Our target was the carrier domain of an adenylate-forming reductase from Aspergillus terreus.

The target sequence: DSLEEDLKDLIQREIGWKISPSEWLQDSDLFELGMNSLQAIRLHRLLLSSLPVDSRERVGADFVYRSPSVSKLGASLRHLA

The starting nanobody, numbered sequentially along its chain: QVQLVESGGGLVQPGGSLRLSCAASGFTLLAYVMNWVRQPPGKGLEWVSGIAGIGGSTTYADSVEGRFTIIRDNDKKMVYLQMTSLKTEDTAVYYCARELISGDDYLTTVLDVEGQGTQVTVSS

Every structure and binding outcome you will meet here was computed, not measured.

## Mutant 1

We began with Y32T/V33L/I54N. On the binder, Tyr32 grazed target Ser49 and Ser50, Val33 met Ser49 and Leu51, and Ile54 lay against Leu3, Leu10 and Ser50.

Set against the starting design, this variant was predicted to be a far weaker binder. It had no reliable placement, though a polar asparagine plausibly suited those leucines poorly.

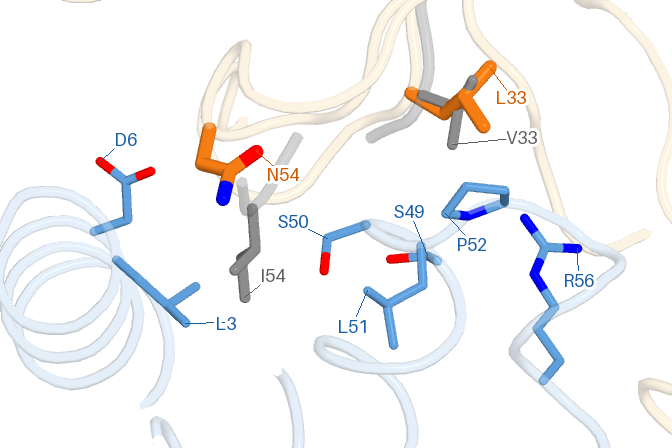
I54N and V33L overlaid on the earlier pose near target Leu3, Ser50 and Leu51, with old side chains gray, new ones orange and target residues blue. In every panel, a dashed line is a polar contact in that particular model; the text goes by what most predictions agree on, which may be fewer bonds.

## Mutant 2

Next came G53Q/I101W/Y106V. Gly53 shared a backbone hydrogen bond with target Ser50, while Ile101 and Tyr106 both touched target Leu48 and Arg56.

These substitutions left the predicted hold much looser, with no trustworthy pose. Perhaps glutamine or tryptophan needed too much room.

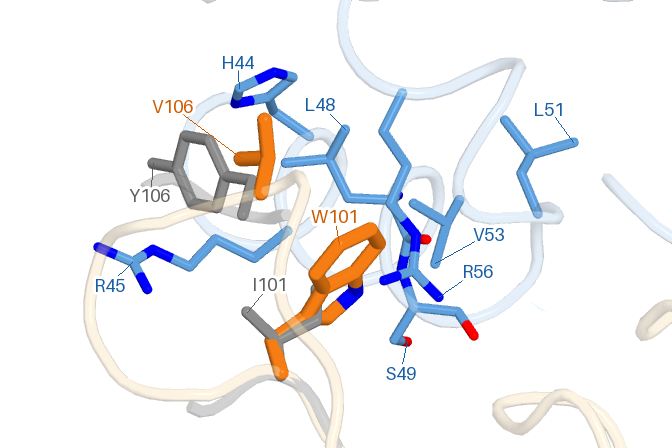
I101W and Y106V overlaid on the earlier pose, beside target Leu48, Ser49 and Arg56.

## Mutant 3

L30N/A52F/I101Q/Y106V again changed the pair on target Leu48. It also replaced Leu30, which rested on target Asp6, Asp9 and Leu10, and Ala52, on target Pro52.

The predicted effect was much weaker binding. No convincing complex emerged, so lost hydrophobic packing was only a guess at the cause.

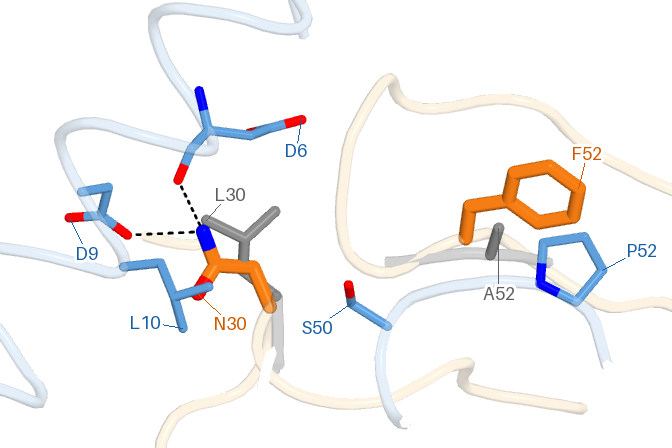
L30N and A52F with target Asp6, Asp9, Leu10 and Pro52.

## Mutant 4

Then we had A31V/Y32L/I101D. Ala31's backbone bonded to target Ser49, Tyr32 made little contact, and Ile101 covered target Leu48, Ser49 and Arg56.

The prediction: a poorer binder than the current lead, still our starting design. Val31 reached target Glu14 and Leu46, and Asp101 formed a salt bridge with Arg56. But binder Glu99 lost its own bridge to that arginine, and Val33 its backbone bond. The two acids may have competed.

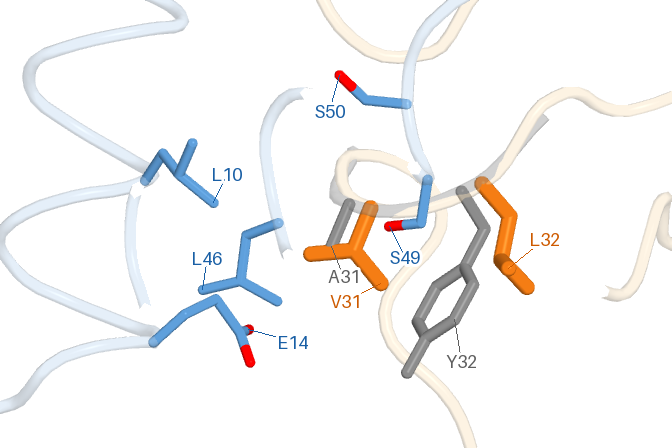
A31V and Y32L near target Glu14, Leu46 and Ser49.

## Mutant 5

In T28N/I54L/G103Y/Y106P, the outgoing threonine had hydrogen-bonded to target Glu14, the isoleucine touched Leu3, Leu10 and Ser50, and the tyrosine met Leu48 and Arg56. The glycine had no regular partner.

This variant was a stronger predicted binder and became the current lead. Leu54 additionally reached target Asp6 and Leu7, Tyr103 leaned on target Arg45, and Asn28 and Pro106 preserved their predecessors' contacts. The broader packing probably helped, though no substitution was tested alone.

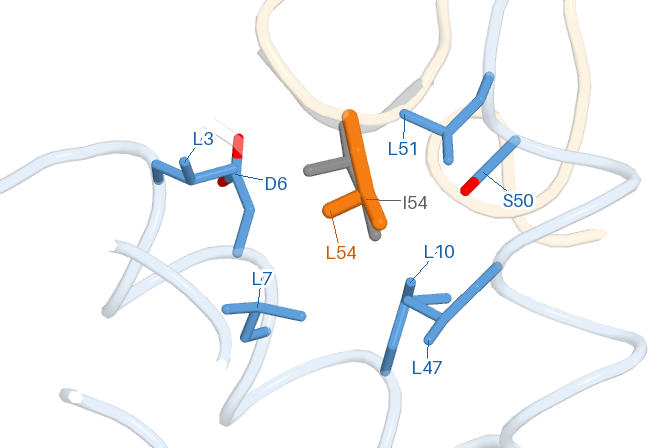
I54L among target Leu3, Asp6, Leu7 and Leu10.

## Mutant 6

From there came L30I/L54I/D104Y/L107R. Leu30 and Leu54 lay along the target helix bearing Leu10, Leu107 touched target Glu57, and Asp104 had no lasting contact.

The changes left the modelled hold looser. Ile30 lost target Asp9 and Ile54 lost Leu3, although some contacts appeared elsewhere. Isoleucine branches nearer the backbone than leucine and may have fitted this helix less well.

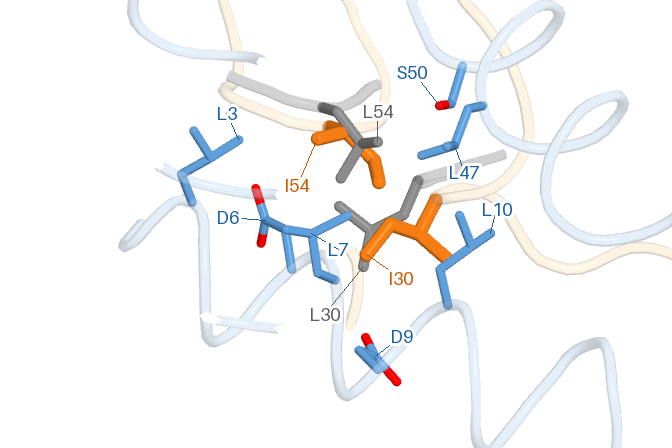
L54I and L30I with target Leu3, Asp9 and Leu10.

## Mutant 7

A31L/A52W/L54W/E99D enlarged the residues facing target Ser49, Pro52 and the leucines around Leu7, and shortened the acid paired with Arg56.

Binding was expected to become far weaker. Without a dependable pose, I could only suspect crowding by the larger side chains or an overstretched salt bridge.

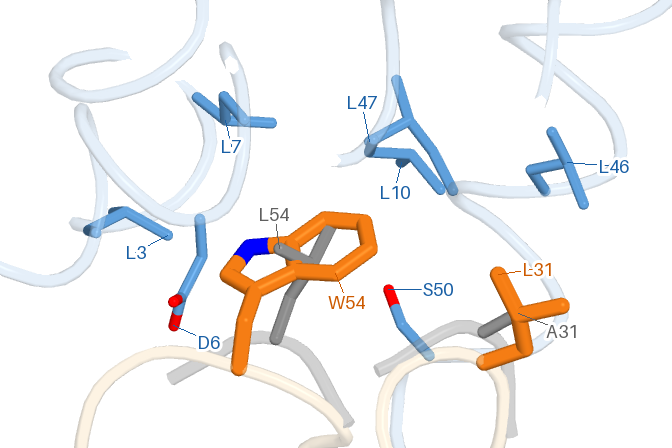
L54W and A31L near target Leu7, Leu10 and Leu46.

## Mutant 8

With G55L/S57T/V110T we moved to the margins. Gly55 only brushed target Leu3, Ser57 skimmed target Pro52, and Val110 had no consistent partner.

The computed verdict: a better binder, and our new lead. Leu55 settled against target Leu3 and Leu51, and Thr57 against Pro52. Binder Asn28 gained a hydrogen bond to target Asp9, while Val33 let go of Leu51. Covering more hydrophobic surface was the likely benefit.

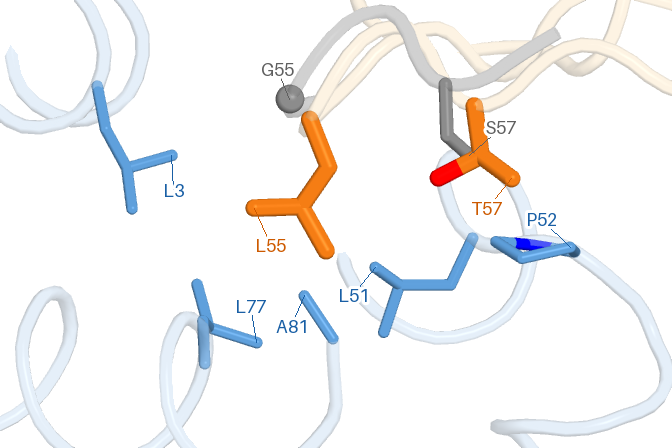
G55L and S57T beside target Leu3, Leu51 and Pro52.

## Mutant 9

A52S/G56S/T108S introduced three serines. Of the residues replaced, only Ala52 consistently touched the target, at Leu51 and Pro52.

Against the current lead, this variant was predicted to bind more strongly, and it was carried forward. Ser52 kept the same neighbors and the other two serines stayed unengaged, so the contacts did not explain the gain.

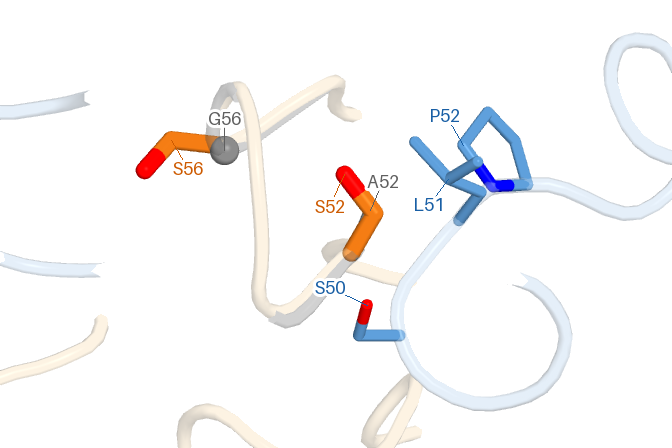
A52S and G56S with target Ser50, Leu51 and Pro52.

## Mutant 10

D105N/L107N/D112A replaced two aspartates that lacked stable target contacts, along with the leucine resting on target Glu57.

That left the predicted hold about as it was, and the lead stayed. Asn107 only grazed target Arg56 and Glu57, suggesting that the leucine's packing contributed little.

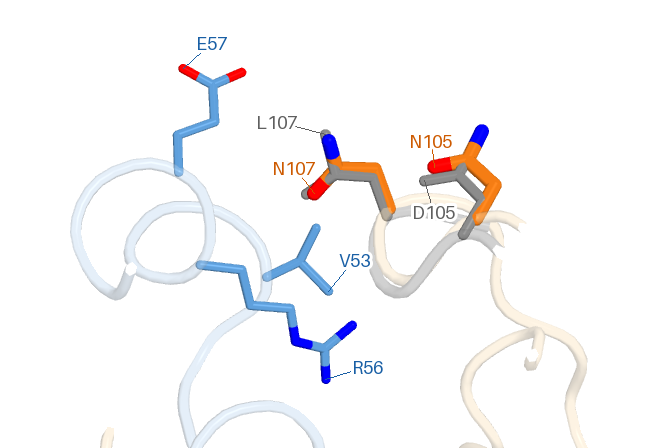
L107N and D105N near target Arg56 and Glu57.

## Mutant 11

Next was L30I/Y32E/S102Y/P106I. On the binder, Leu30 touched target Asp6, Asp9 and Leu10, Tyr32 skimmed Ser49 and Ser50, Ser102's backbone bonded to Arg45, and Pro106 met Leu48.

The modelled effect was much weaker binding. Tyr102 lost the Arg45 bond, yet Ile30 kept its partners and Ile106 added target Arg56. These contacts hardly accounted for so large a drop.

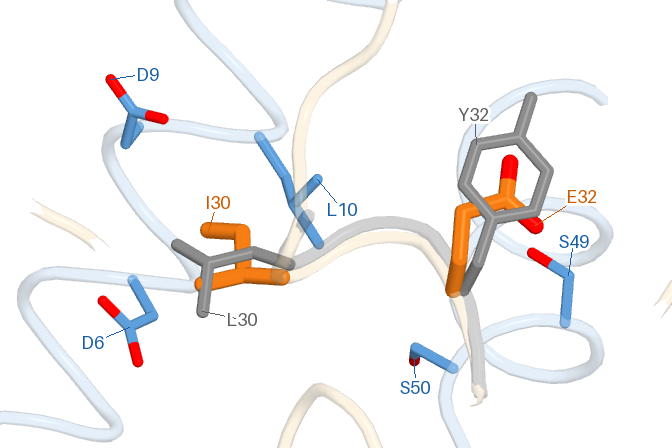
L30I and Y32E with target Asp6, Leu10, Ser49 and Ser50.

## Mutant 12

In L55G/T57P/L107G, the first leucine had been touching target Leu3, Leu51 and Leu77, the threonine Pro52, and the second leucine Glu57.

The prediction: a far poorer binder, with no credible placement. Glycine offered the target leucines no side chain, and proline may also have distorted the binder's backbone.

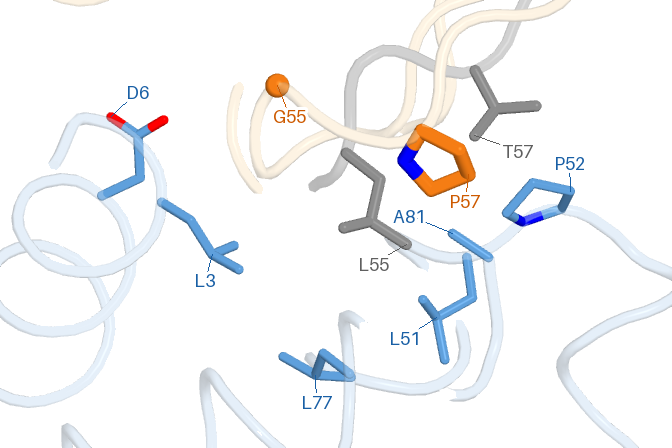
L55G and T57P near target Leu3, Leu51, Pro52 and Leu77.

## Mutant 13

A31N/L55M/T109D revisited Leu55 in that leucine cluster. Ala31 had a backbone bond to target Ser49, and Thr109 scarcely reached target Arg56.

This variant was computed to be a much weaker binder than the lead. Met55 kept the cluster, Asn31 bonded to target Glu14, and Asp109 paired with Arg56. However, binder Asn28 and Val33 lost their bonds to target Asp9 and Ser49, respectively. Possibly a larger residue 31 displaced its neighbors.

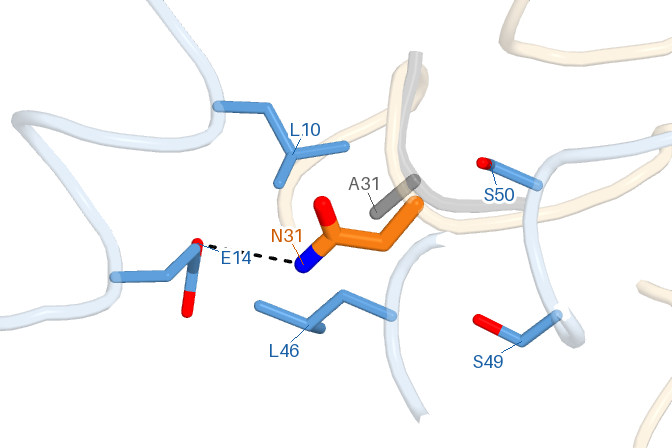
A31N beside target Glu14, Ser49 and Ser50.

## Mutant 14

S52A/S108E/T109G restored alanine where serine touched target Leu51 and Pro52. Binder Ser108 and Thr109 had little or no contact.

The substitutions loosened the predicted hold. Ala52 kept both partners, and neither Glu108 nor Gly109 engaged the target, which left the cause unclear.

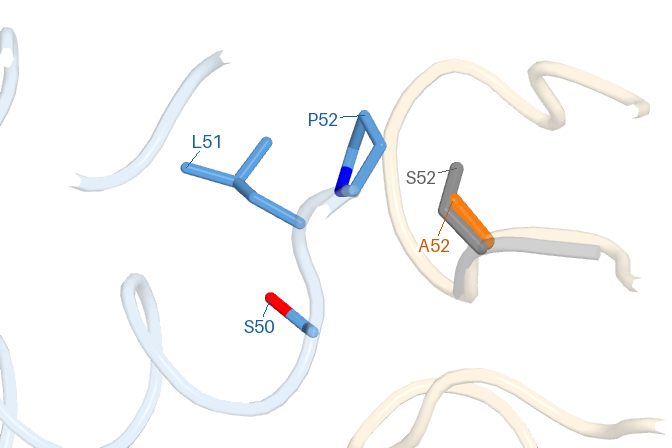
S52A with target Ser50, Leu51 and Pro52.

## Mutant 15

Then came G53S/I101V/S102T. The backbones of Gly53 and Ser102 bonded to target Ser50 and Arg45, respectively, and Ile101 spanned target Leu48 and Ser49.

The expected effect was weaker binding. Ser53 retained its bond, but Val101 lost Leu48, Thr102 lost Arg45, and binder Asn28 lost target Asp9. Valine may simply have been too short.

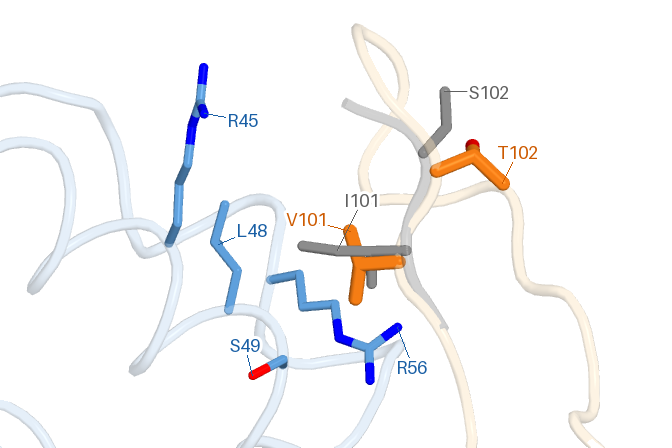
I101V and S102T near target Arg45, Leu48 and Ser49.

## Mutant 16

A31L/V33N/Y103E changed three residues that hydrogen-bonded through their backbones, the first two to target Ser49 and the third to Arg45.

The computed result: a much poorer binder. Leu31 now touched target Leu10, while binder Leu30 and Leu54 both lost it. Asn33 bonded instead to the backbone of target Leu51, and Glu103 hardly met Arg45. My reading was that Leu31 might have pushed its neighbors off the helix.

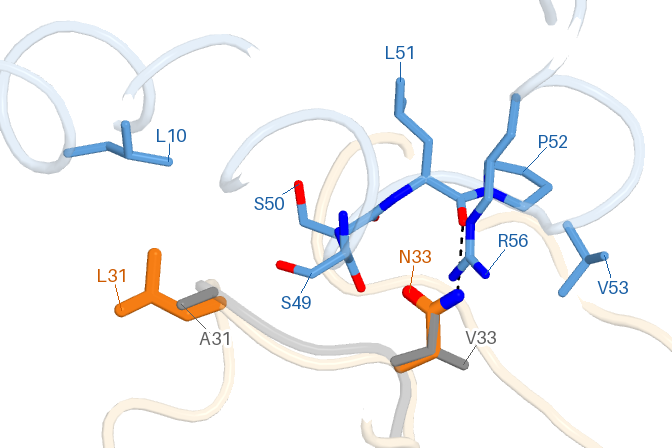
A31L and V33N with target Leu10, Ser49 and Leu51.

## Mutant 17

L54T/I101Y/Y103F replaced the residue nestled among target Leu3, Leu7 and Leu10, the one across Leu48 and Ser49, and one bonded to Arg45.

Beside the current lead, this variant was a far weaker predicted binder. Both new aromatic residues found contacts, but Thr54 gave up those three leucines while gaining target Leu51 and a hydrogen bond to Ser50. Binder Pro106 also lost Leu48. An extra polar bond apparently could not repay the lost packing.

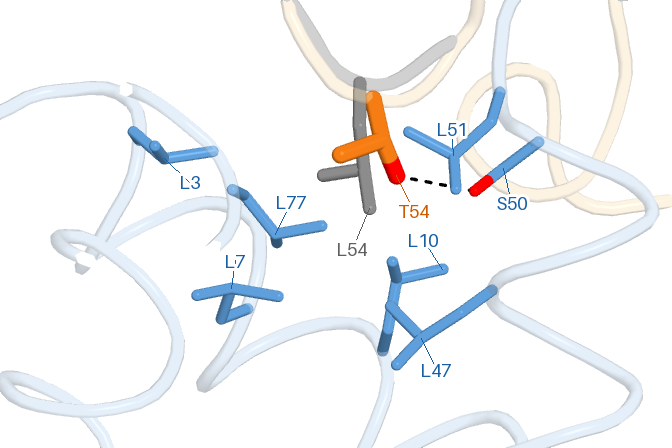
L54T among target Leu3, Leu7, Leu10 and Ser50.

## Mutant 18

In N28D/L55S/Y103H, the asparagine had bonded to target Asp9 and Glu14, the leucine touched Leu3, Leu51 and Leu77, and the tyrosine's backbone held Arg45.

These changes left the modelled grip much looser, and the pose uncertain. An aspartate facing two acids could have been repelled, and serine probably offered the leucines little.

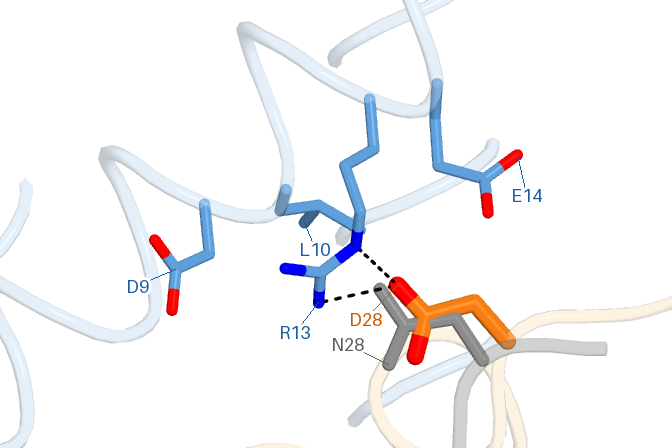
N28D near target Asp9, Arg13 and Glu14.

## Mutant 19

S52A/L55G/Y103E changed the serine on target Leu51 and Pro52, along with that same leucine and tyrosine.

The predicted effect was weaker binding. Glu103 made a salt bridge with target Arg45, but Ala52 and Gly55 kept only glancing contacts, and binder Leu54 lost target Leu7. Lost packing seemed to outweigh the new charge pair.

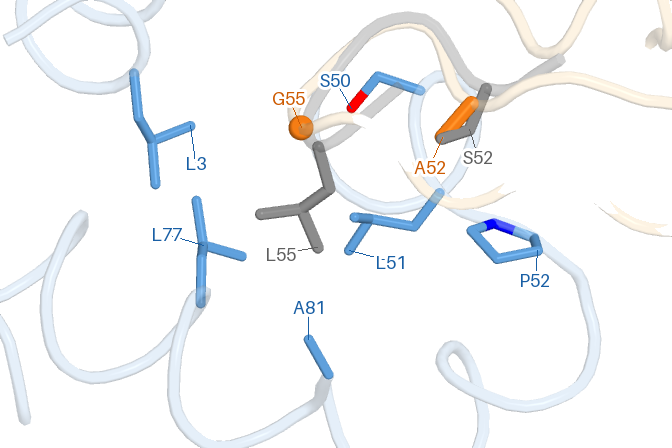
L55G and S52A with target Leu3, Leu51, Pro52 and Leu77.

## What the predictions favored

The best design overall was mutant 9, predicted to bind far better than the start, with a moderately confident interface. It carried T28N/A52S/I54L/G55L/G56S/S57T/G103Y/Y106P/T108S/V110T.

Its sequence: QVQLVESGGGLVQPGGSLRLSCAASGFNLLAYVMNWVRQPPGKGLEWVSGISGLLSTTTYADSVEGRFTIIRDNDKKMVYLQMTSLKTEDTAVYYCARELISYDDPLSTTLDVEGQGTQVTVSS

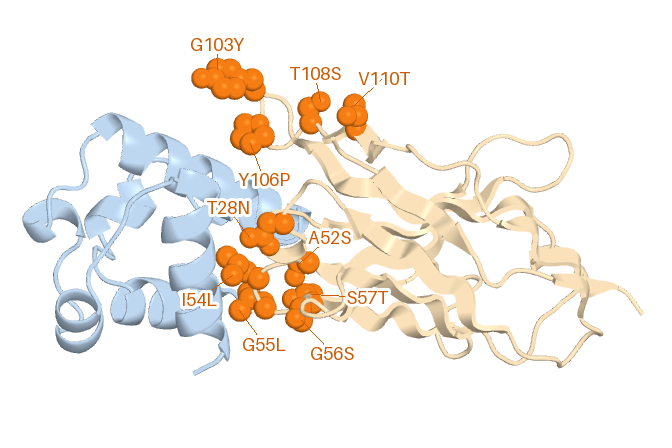
The whole final complex, with the target pale blue, the binder pale orange and side chains that differ from the start as orange spheres.

So what did this target want? Substitutions always came in groups, so each preference was an inference. Above all, the predictions favored aliphatic side chains on the target's leucines: binder Leu54 on Leu3, Leu7 and Leu10, Leu55 on Leu3, Leu51 and Leu77, and Leu30 on Leu10. Binder Ile101 and Pro106 covered target Leu48.

In the middle, they favored compact residues. Binder Ala31, Val33 and Gly53 made backbone bonds to target Ser49 and Ser50, while Ser52 and Thr57 rested against target Pro52. Around these, the binder offered neutral Asn28 to target Asp9 and Glu14, acidic Glu99 to Arg56, and the backbones of Ser102 and Tyr103 to Arg45.

They disfavored mutants that enlarged binder position 31 or 53, put an aromatic ring at 52, replaced Ile101, or traded leucine at 54 or 55 for something small or polar. A new hydrogen bond or salt bridge repeatedly failed to rescue predicted binding when existing packing or backbone bonds were lost.